User: The target is an HMA domain-containing protein from Hyphomicrobiales.

Target sequence: MTVTLKIDGMHCGGCVRSVEKAVQAIDGVSNVSVSLEKAELTADVASADLIGALKGAVEDCGFDVTGASA

Starting binder: SERQIERVERVLRTLLRQVRRALRRGEEVSEEEIRDAAQRVIRVLKKFRPGADVRELRRAARRAFREGDEESFERARRVIRRIMNQ

Backbone model:
Amino acid sequence: MTVTLKIDGMHCGGCVRSVEKAVQAIDGVSNVSVSLEKAELTADVASADLIGALKGAVEDCGFDVTGASA
Amino acid sequence: SERQIERVERVLRTLLRQVRRALRRGEEVSEEEIRDAAQRVIRVLKKFRPGADVRELRRAARRAFREGDEESFERARRVIRRIMNQ
Repeated sequence: MTVTLKIDGMHCGGCVRSVEKAVQAIDGVSNVSVSLEKAELTADVASADLIGALKGAVEDCGFDVTGASA
Repeated sequence: SERQIERVERVLRTLLRQVRRALRRGEEVSEEEIRDAAQRVIRVLKKFRPGADVRELRRAARRAFREGDEESFERARRVIRRIMNQ
């Protein structure tokens, strides 16, 4: 299933790579795309149970998740 | 609160792991990337303590990301705890 996260605080190019690396490390997550301009991350997750892990990974990079949709 | 402190420390640890991994792979970590990583830690801390003096944290975090060693990380972590407990 495809999940979209709205992310606040991403203001630099290195932020995209940081978030991508953190999210790609989660088992069951694929097709990660991060847009600085849209302030969004999209990813395919194997289970809805992984949405929390996605949010946690983004937050651990120093950003806020302000919305999530699937 | 302890939950807020843990959030700031997790950000510091997460970014340090990313820097350490990059260095082990032979990648370069620029001063701009170090500055940006330190600012991300500061941004999170300021959400919980908006008026805090962060000059010491800025220096300690930049050093931790530049050096990548455990001593520098622990120094930055102690600075975080001191600020957050004010």

Model: Every structure and binding outcome here is a prediction, with no measurement behind it.

User: How does E6Q+A37M+E71R fare?

Model: It ranks about level with the starting binder, which stays the parent until a mutant beats it. These positions, in helices 1, 2 and 4, make no steady target contact before or after. Binder R7 loses its hydrogen bond to the target's F63 backbone at no apparent cost.

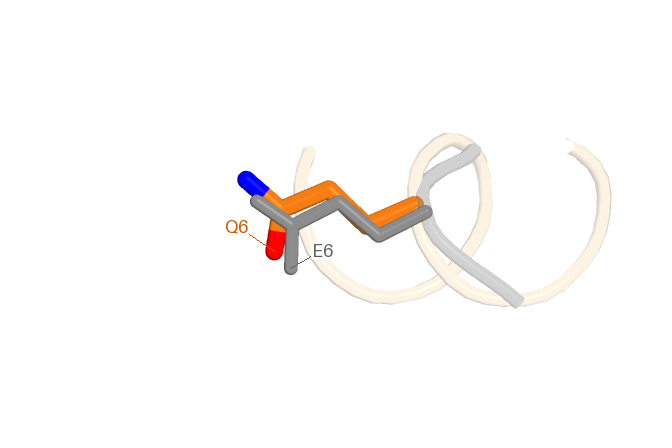
E6Q, with no target residue near enough to draw; close-ups show old side chains gray, new ones orange and target residues blue. Each close-up shows one of several predicted models, with close polar atoms joined by dashes; a bond that most other predictions lack is treated as absent in the text.

User: And T14I+E33D+D36V?

Model: This mutant scores far below the parent. Originally, T14 in helix 1 rests against target D60, while E33 and D36 in helix 2 graze target R17 and C12. The mutant cannot be placed reliably, so its contacts are unknown.

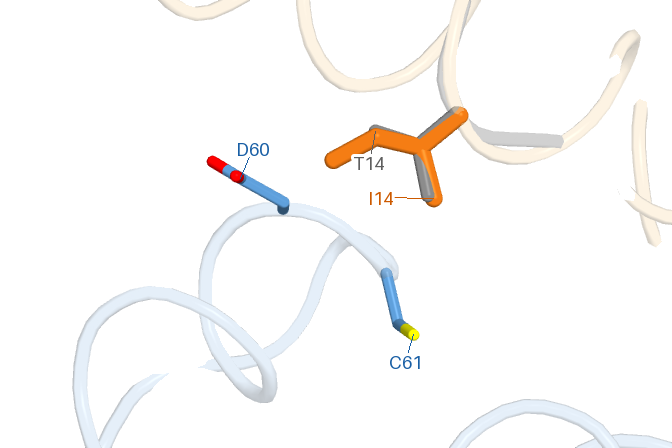
T14I overlaid on the parent's pose, beside target D60 and C61.

User: What about K46R+F48Y in helix 2?

Model: Predicted binding is essentially unchanged. Both substitutions are conservative, and neither position steadily engages the target in either form.

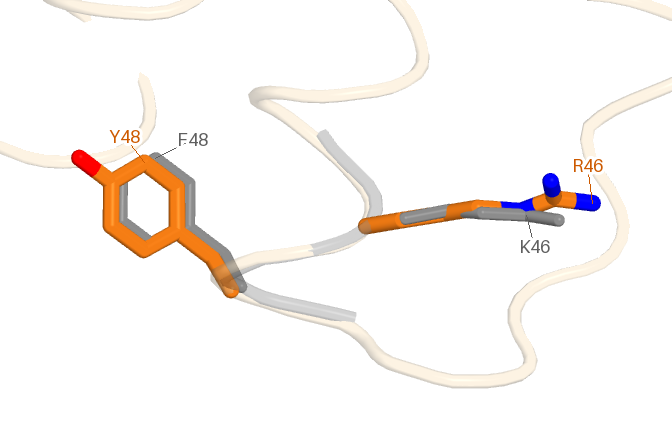
K46R+F48Y, with no target residue near enough to draw.

User: What does R7N+Q18N do in helix 1?

Model: It ranks far worse. The parent's R7 forms a salt bridge with target D64 and hydrogen-bonds to the E59 and F63 backbone, while its Q18 hydrogen-bonds to target S18. Asparagine may be too short to reach S18, but the pose is uncertain and neither substitution is isolated.

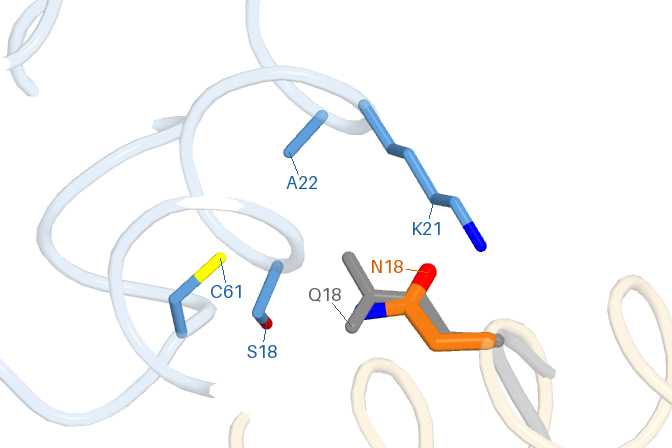
Q18N overlaid on the parent's pose, near target S18, K21 and A22.

User: And D36N+G68A?

Model: The pair is predicted to weaken binding sharply. Binder D36 only brushes target C12, and loop residue G68 has no steady contact, so contacts don't explain why no dependable pose emerges. The loop might need glycine's flexibility.

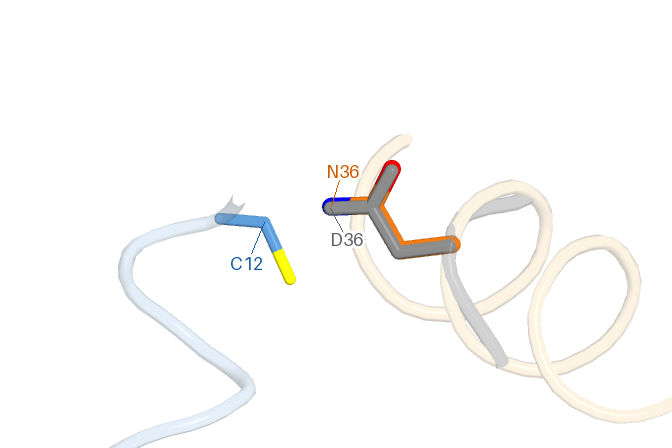
D36N overlaid on the parent's pose, beside target C12.

User: How about R7L+R10G+V11N?

Model: It scores far below the parent. Binder R10 normally forms a salt bridge with target D60, and V11 sits against target D60 and G62. Removing charge, making a packing residue polar and putting glycine in helix 1 could all contribute to the unresolved pose.

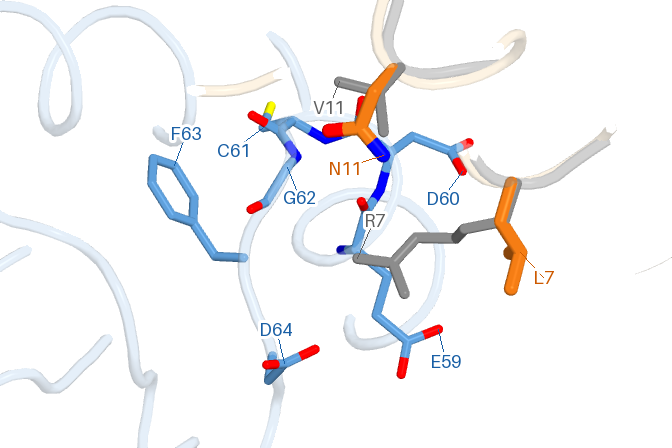
R7L+V11N overlaid on the parent's pose, along target E59 to D64.

User: What happens with L16F+D36H+Q39M?

Model: This one ranks worse. H36 leans on target C12, which aspartate only grazes, while binder positions 16 and 39 still lack steady contacts. Elsewhere, binder R43 loses its salt bridge to target D64, and R7 its bond to the target's F63 backbone. Closer packing at C12 apparently cannot offset the other changes.

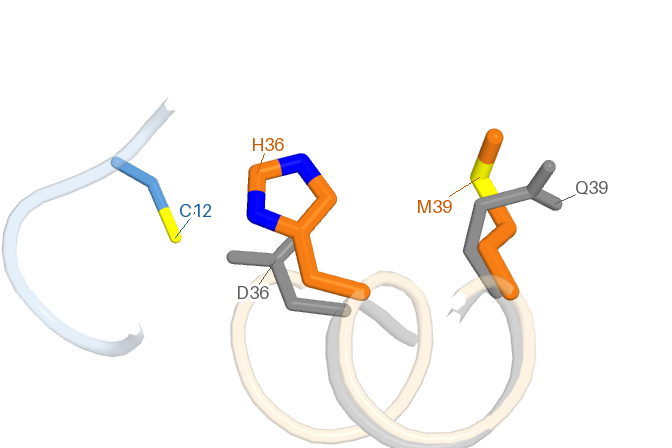
D36H+Q39M with target C12.

User: And L15V+R43H+K47H?

Model: Predicted binding is much weaker. In the parent, L15 touches target C61, R43 pairs with target D8 and D64, and K47 also pairs with D64. Valine is shorter and histidine mostly neutral, so packing or charge pairing may suffer, though no trustworthy pose shows which.

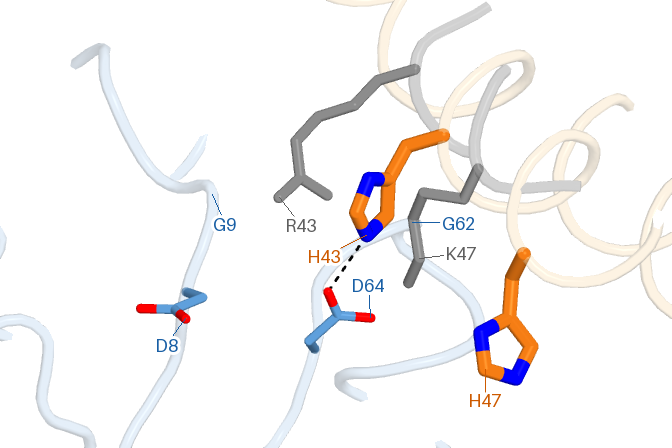
R43H+K47H near target D8, G9, G62 and D64.

User: What about E27K+E33Q+K47H?

Model: It ranks far worse, with no clear placement. E27K reverses a binder loop charge that pairs with target K21, and K47H probably gives up the salt bridge to target D64. Both mutants carrying K47H fall steeply, which suggests, without proving, that this lysine matters.

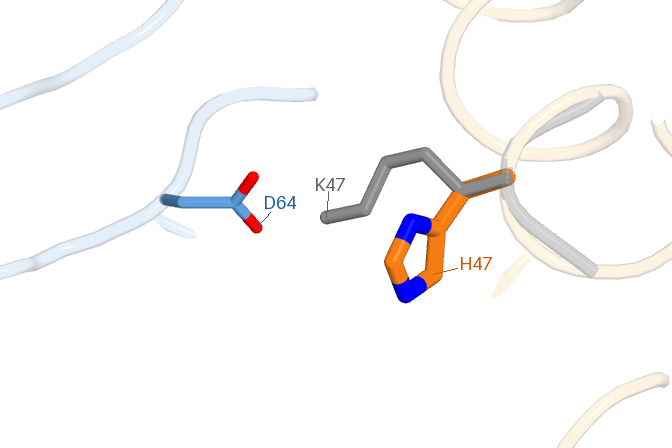
K47H overlaid on the parent's pose, beside target D64.

User: How does R7P+R40D+R43L compare?

Model: It scores far below the parent and has no reliable pose. From helix 2, binder R40 hydrogen-bonds to target S18 and the C61 backbone and lies against F63, a reach aspartate cannot match. Leucine cannot form R43's salt bridges, and proline may distort helix 1.

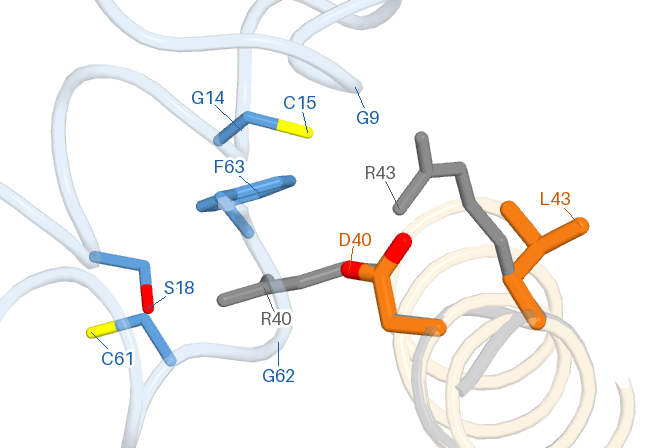
R40D+R43L overlaid on the parent's pose, near target S18, C61 and F63.

User: And R10K+D36G?

Model: Binding is predicted to weaken greatly. Lysine keeps the charge but may not reproduce arginine's fit against target D60, while glycine may loosen helix 2. With the pose in doubt, either could be responsible.

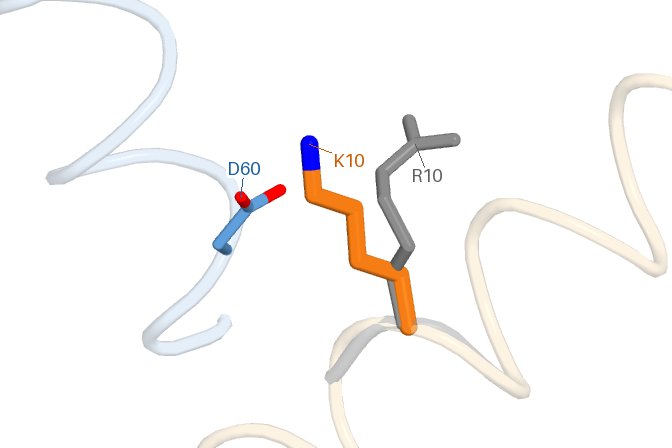
R10K overlaid on the parent's pose, beside target D60.

User: What does R7K+L15I+R43L do?

Model: The mutant ranks far worse. K7 has no steady contact, I15 only skims target C61, and L43 trades salt bridges for a glancing touch on target H11. Binder T14 gains a hydrogen bond to the target's D60 backbone, but binder V11 stops packing against D60. Looser packing and lost polar contacts plausibly add up.

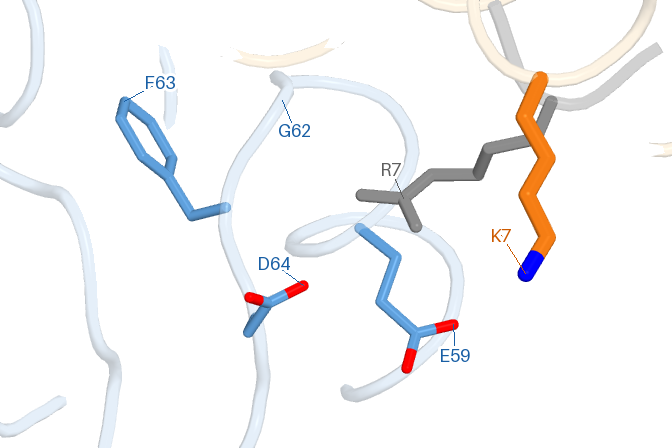
R7K near target E59, G62, F63 and D64.

User: How about R10N+T14R+R40L?

Model: It scores far below the parent, and its placement is unclear. N10 lacks the charge to pair with target D60, and bulky R14 may crowd that same residue. Leucine's side chain cannot supply R40's hydrogen bonds.

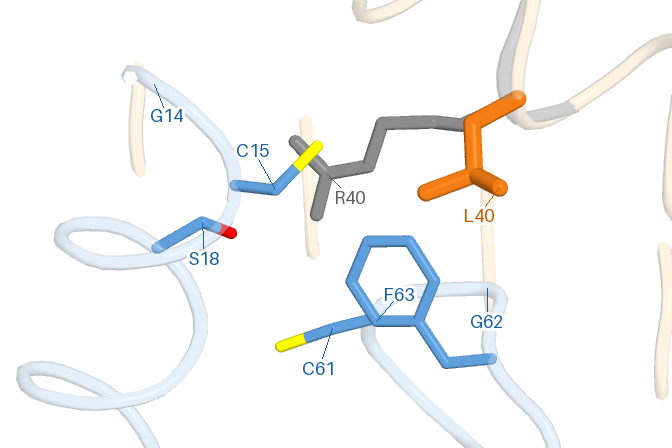
R40L overlaid on the parent's pose, near target S18, C61 and F63.

User: And Q4E+R7A+V11A in helix 1?

Model: This combination ranks far worse, with no credible pose. Binder Q4 has no steady contact, but the alanines shorten side chains lying along target E59 to D64. Losing V11's packing is one possible cause, though the substitutions cannot be separated here.

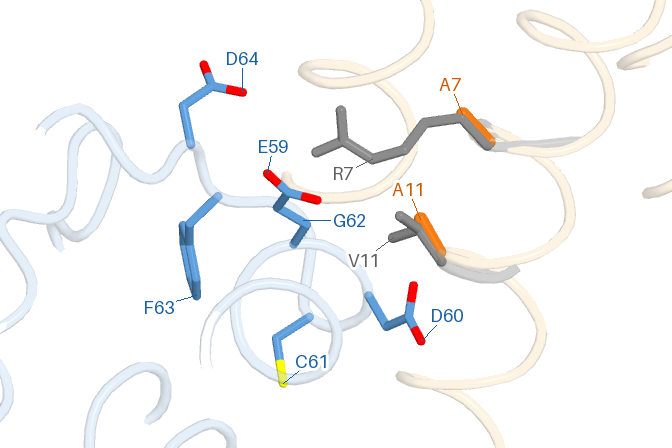
R7A+V11A overlaid on the parent's pose, along target E59 to D64.

User: What about R7P+Q18V+D36L?

Model: Predicted binding weakens steeply, and the new contacts cannot be read. Valine cannot make Q18's hydrogen bonds to target S18, and proline may disrupt helix 1. The role of L36, at a position that grazes target C12, is unclear.

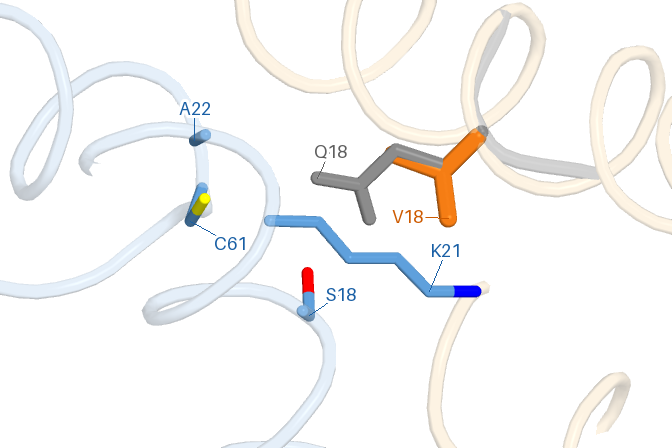
Q18V overlaid on the parent's pose, near target S18, K21 and A22.

User: How does R7V+R10K+R43L fare?

Model: It scores far below the parent. These arginines all pair with target aspartates, and only position 10 stays positive. A poorer match to that acidic surface may explain the unsettled pose.

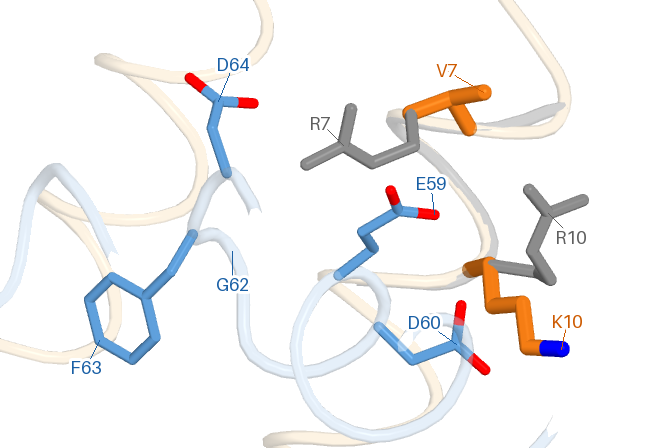
R7V+R10K overlaid on the parent's pose, near target E59, D60 and D64.

User: And R21Q+R43H+R62E?

Model: This mutant ranks better and becomes the parent. In helix 2, H43 hydrogen-bonds to target D64, replacing arginine's salt bridges to D8 and D64. Binder positions 21 and 62, in helices 1 and 3, have no steady contact either way, and R7 loses its bond to the target's F63 backbone. The contacts don't explain the gain, but they suggest that R43H alone is not behind the drop with L15V+R43H+K47H.

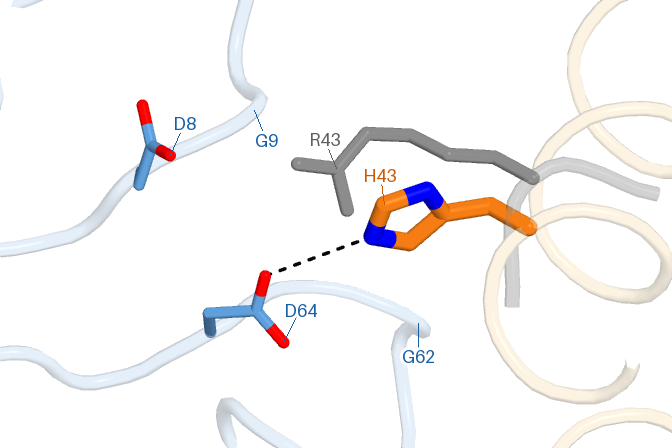
R43H near target D8, G9, G62 and D64.

User: What does E2M+R7A do in helix 1?

Model: It scores above the new parent, and both substitutions are kept. A7 gives up arginine's packing and backbone hydrogen bond at target E59, while position 2 has no steady contact before or after. Contacts don't account for the gain, and neither substitution can be credited alone. R7 appears dispensable, at least in this parent, so earlier drops involving it may owe more to the accompanying substitutions.

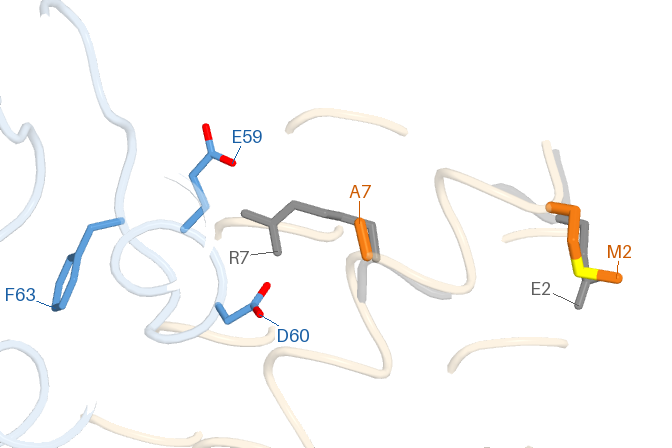
E2M+R7A with target E59, D60 and F63.

User: Which design comes out best overall?

Model: The one carrying E2M+R7A+R21Q+R43H+R62E, which ranks far better than the start and has a confidently predicted interface.

Its sequence: SMRQIEAVERVLRTLLRQVRQALRRGEEVSEEEIRDAAQRVIHVLKKFRPGADVRELRRAAERAFREGDEESFERARRVIRRIMNQ

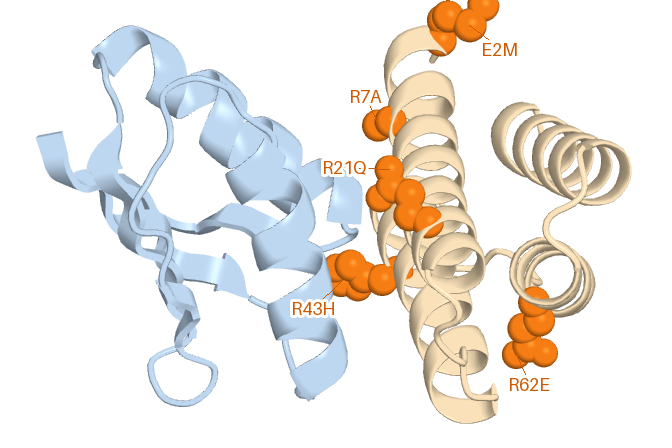
The final complex, with the target pale blue, the binder pale orange and side chains that differ from the start as orange spheres.

User: What does this target want from a binder?

Model: The predictions favor positive charges facing target D60 and D64, supplied by binder R10 and K47. They also favor close packing on target D60 to G62, from small T14 and hydrophobic V11, L15 and V44, although V44 is never varied. Long hydrogen-bonding side chains suit binder positions 18 and 40: both Q18 and R40 reach target S18, and R40 also engages target C61 and F63. In the best design, histidine at binder position 43 suffices for a hydrogen bond to target D64, and alanine suffices at position 7.

The predictions disfavor mutants that shorten or neutralize the main contact residues, put leucine at 43, or introduce proline or glycine into the contacting helices. Every mutant replacing binder D36 also ranks worse, despite its slight contact. Because all substitutions come in combinations, each preference remains an inference.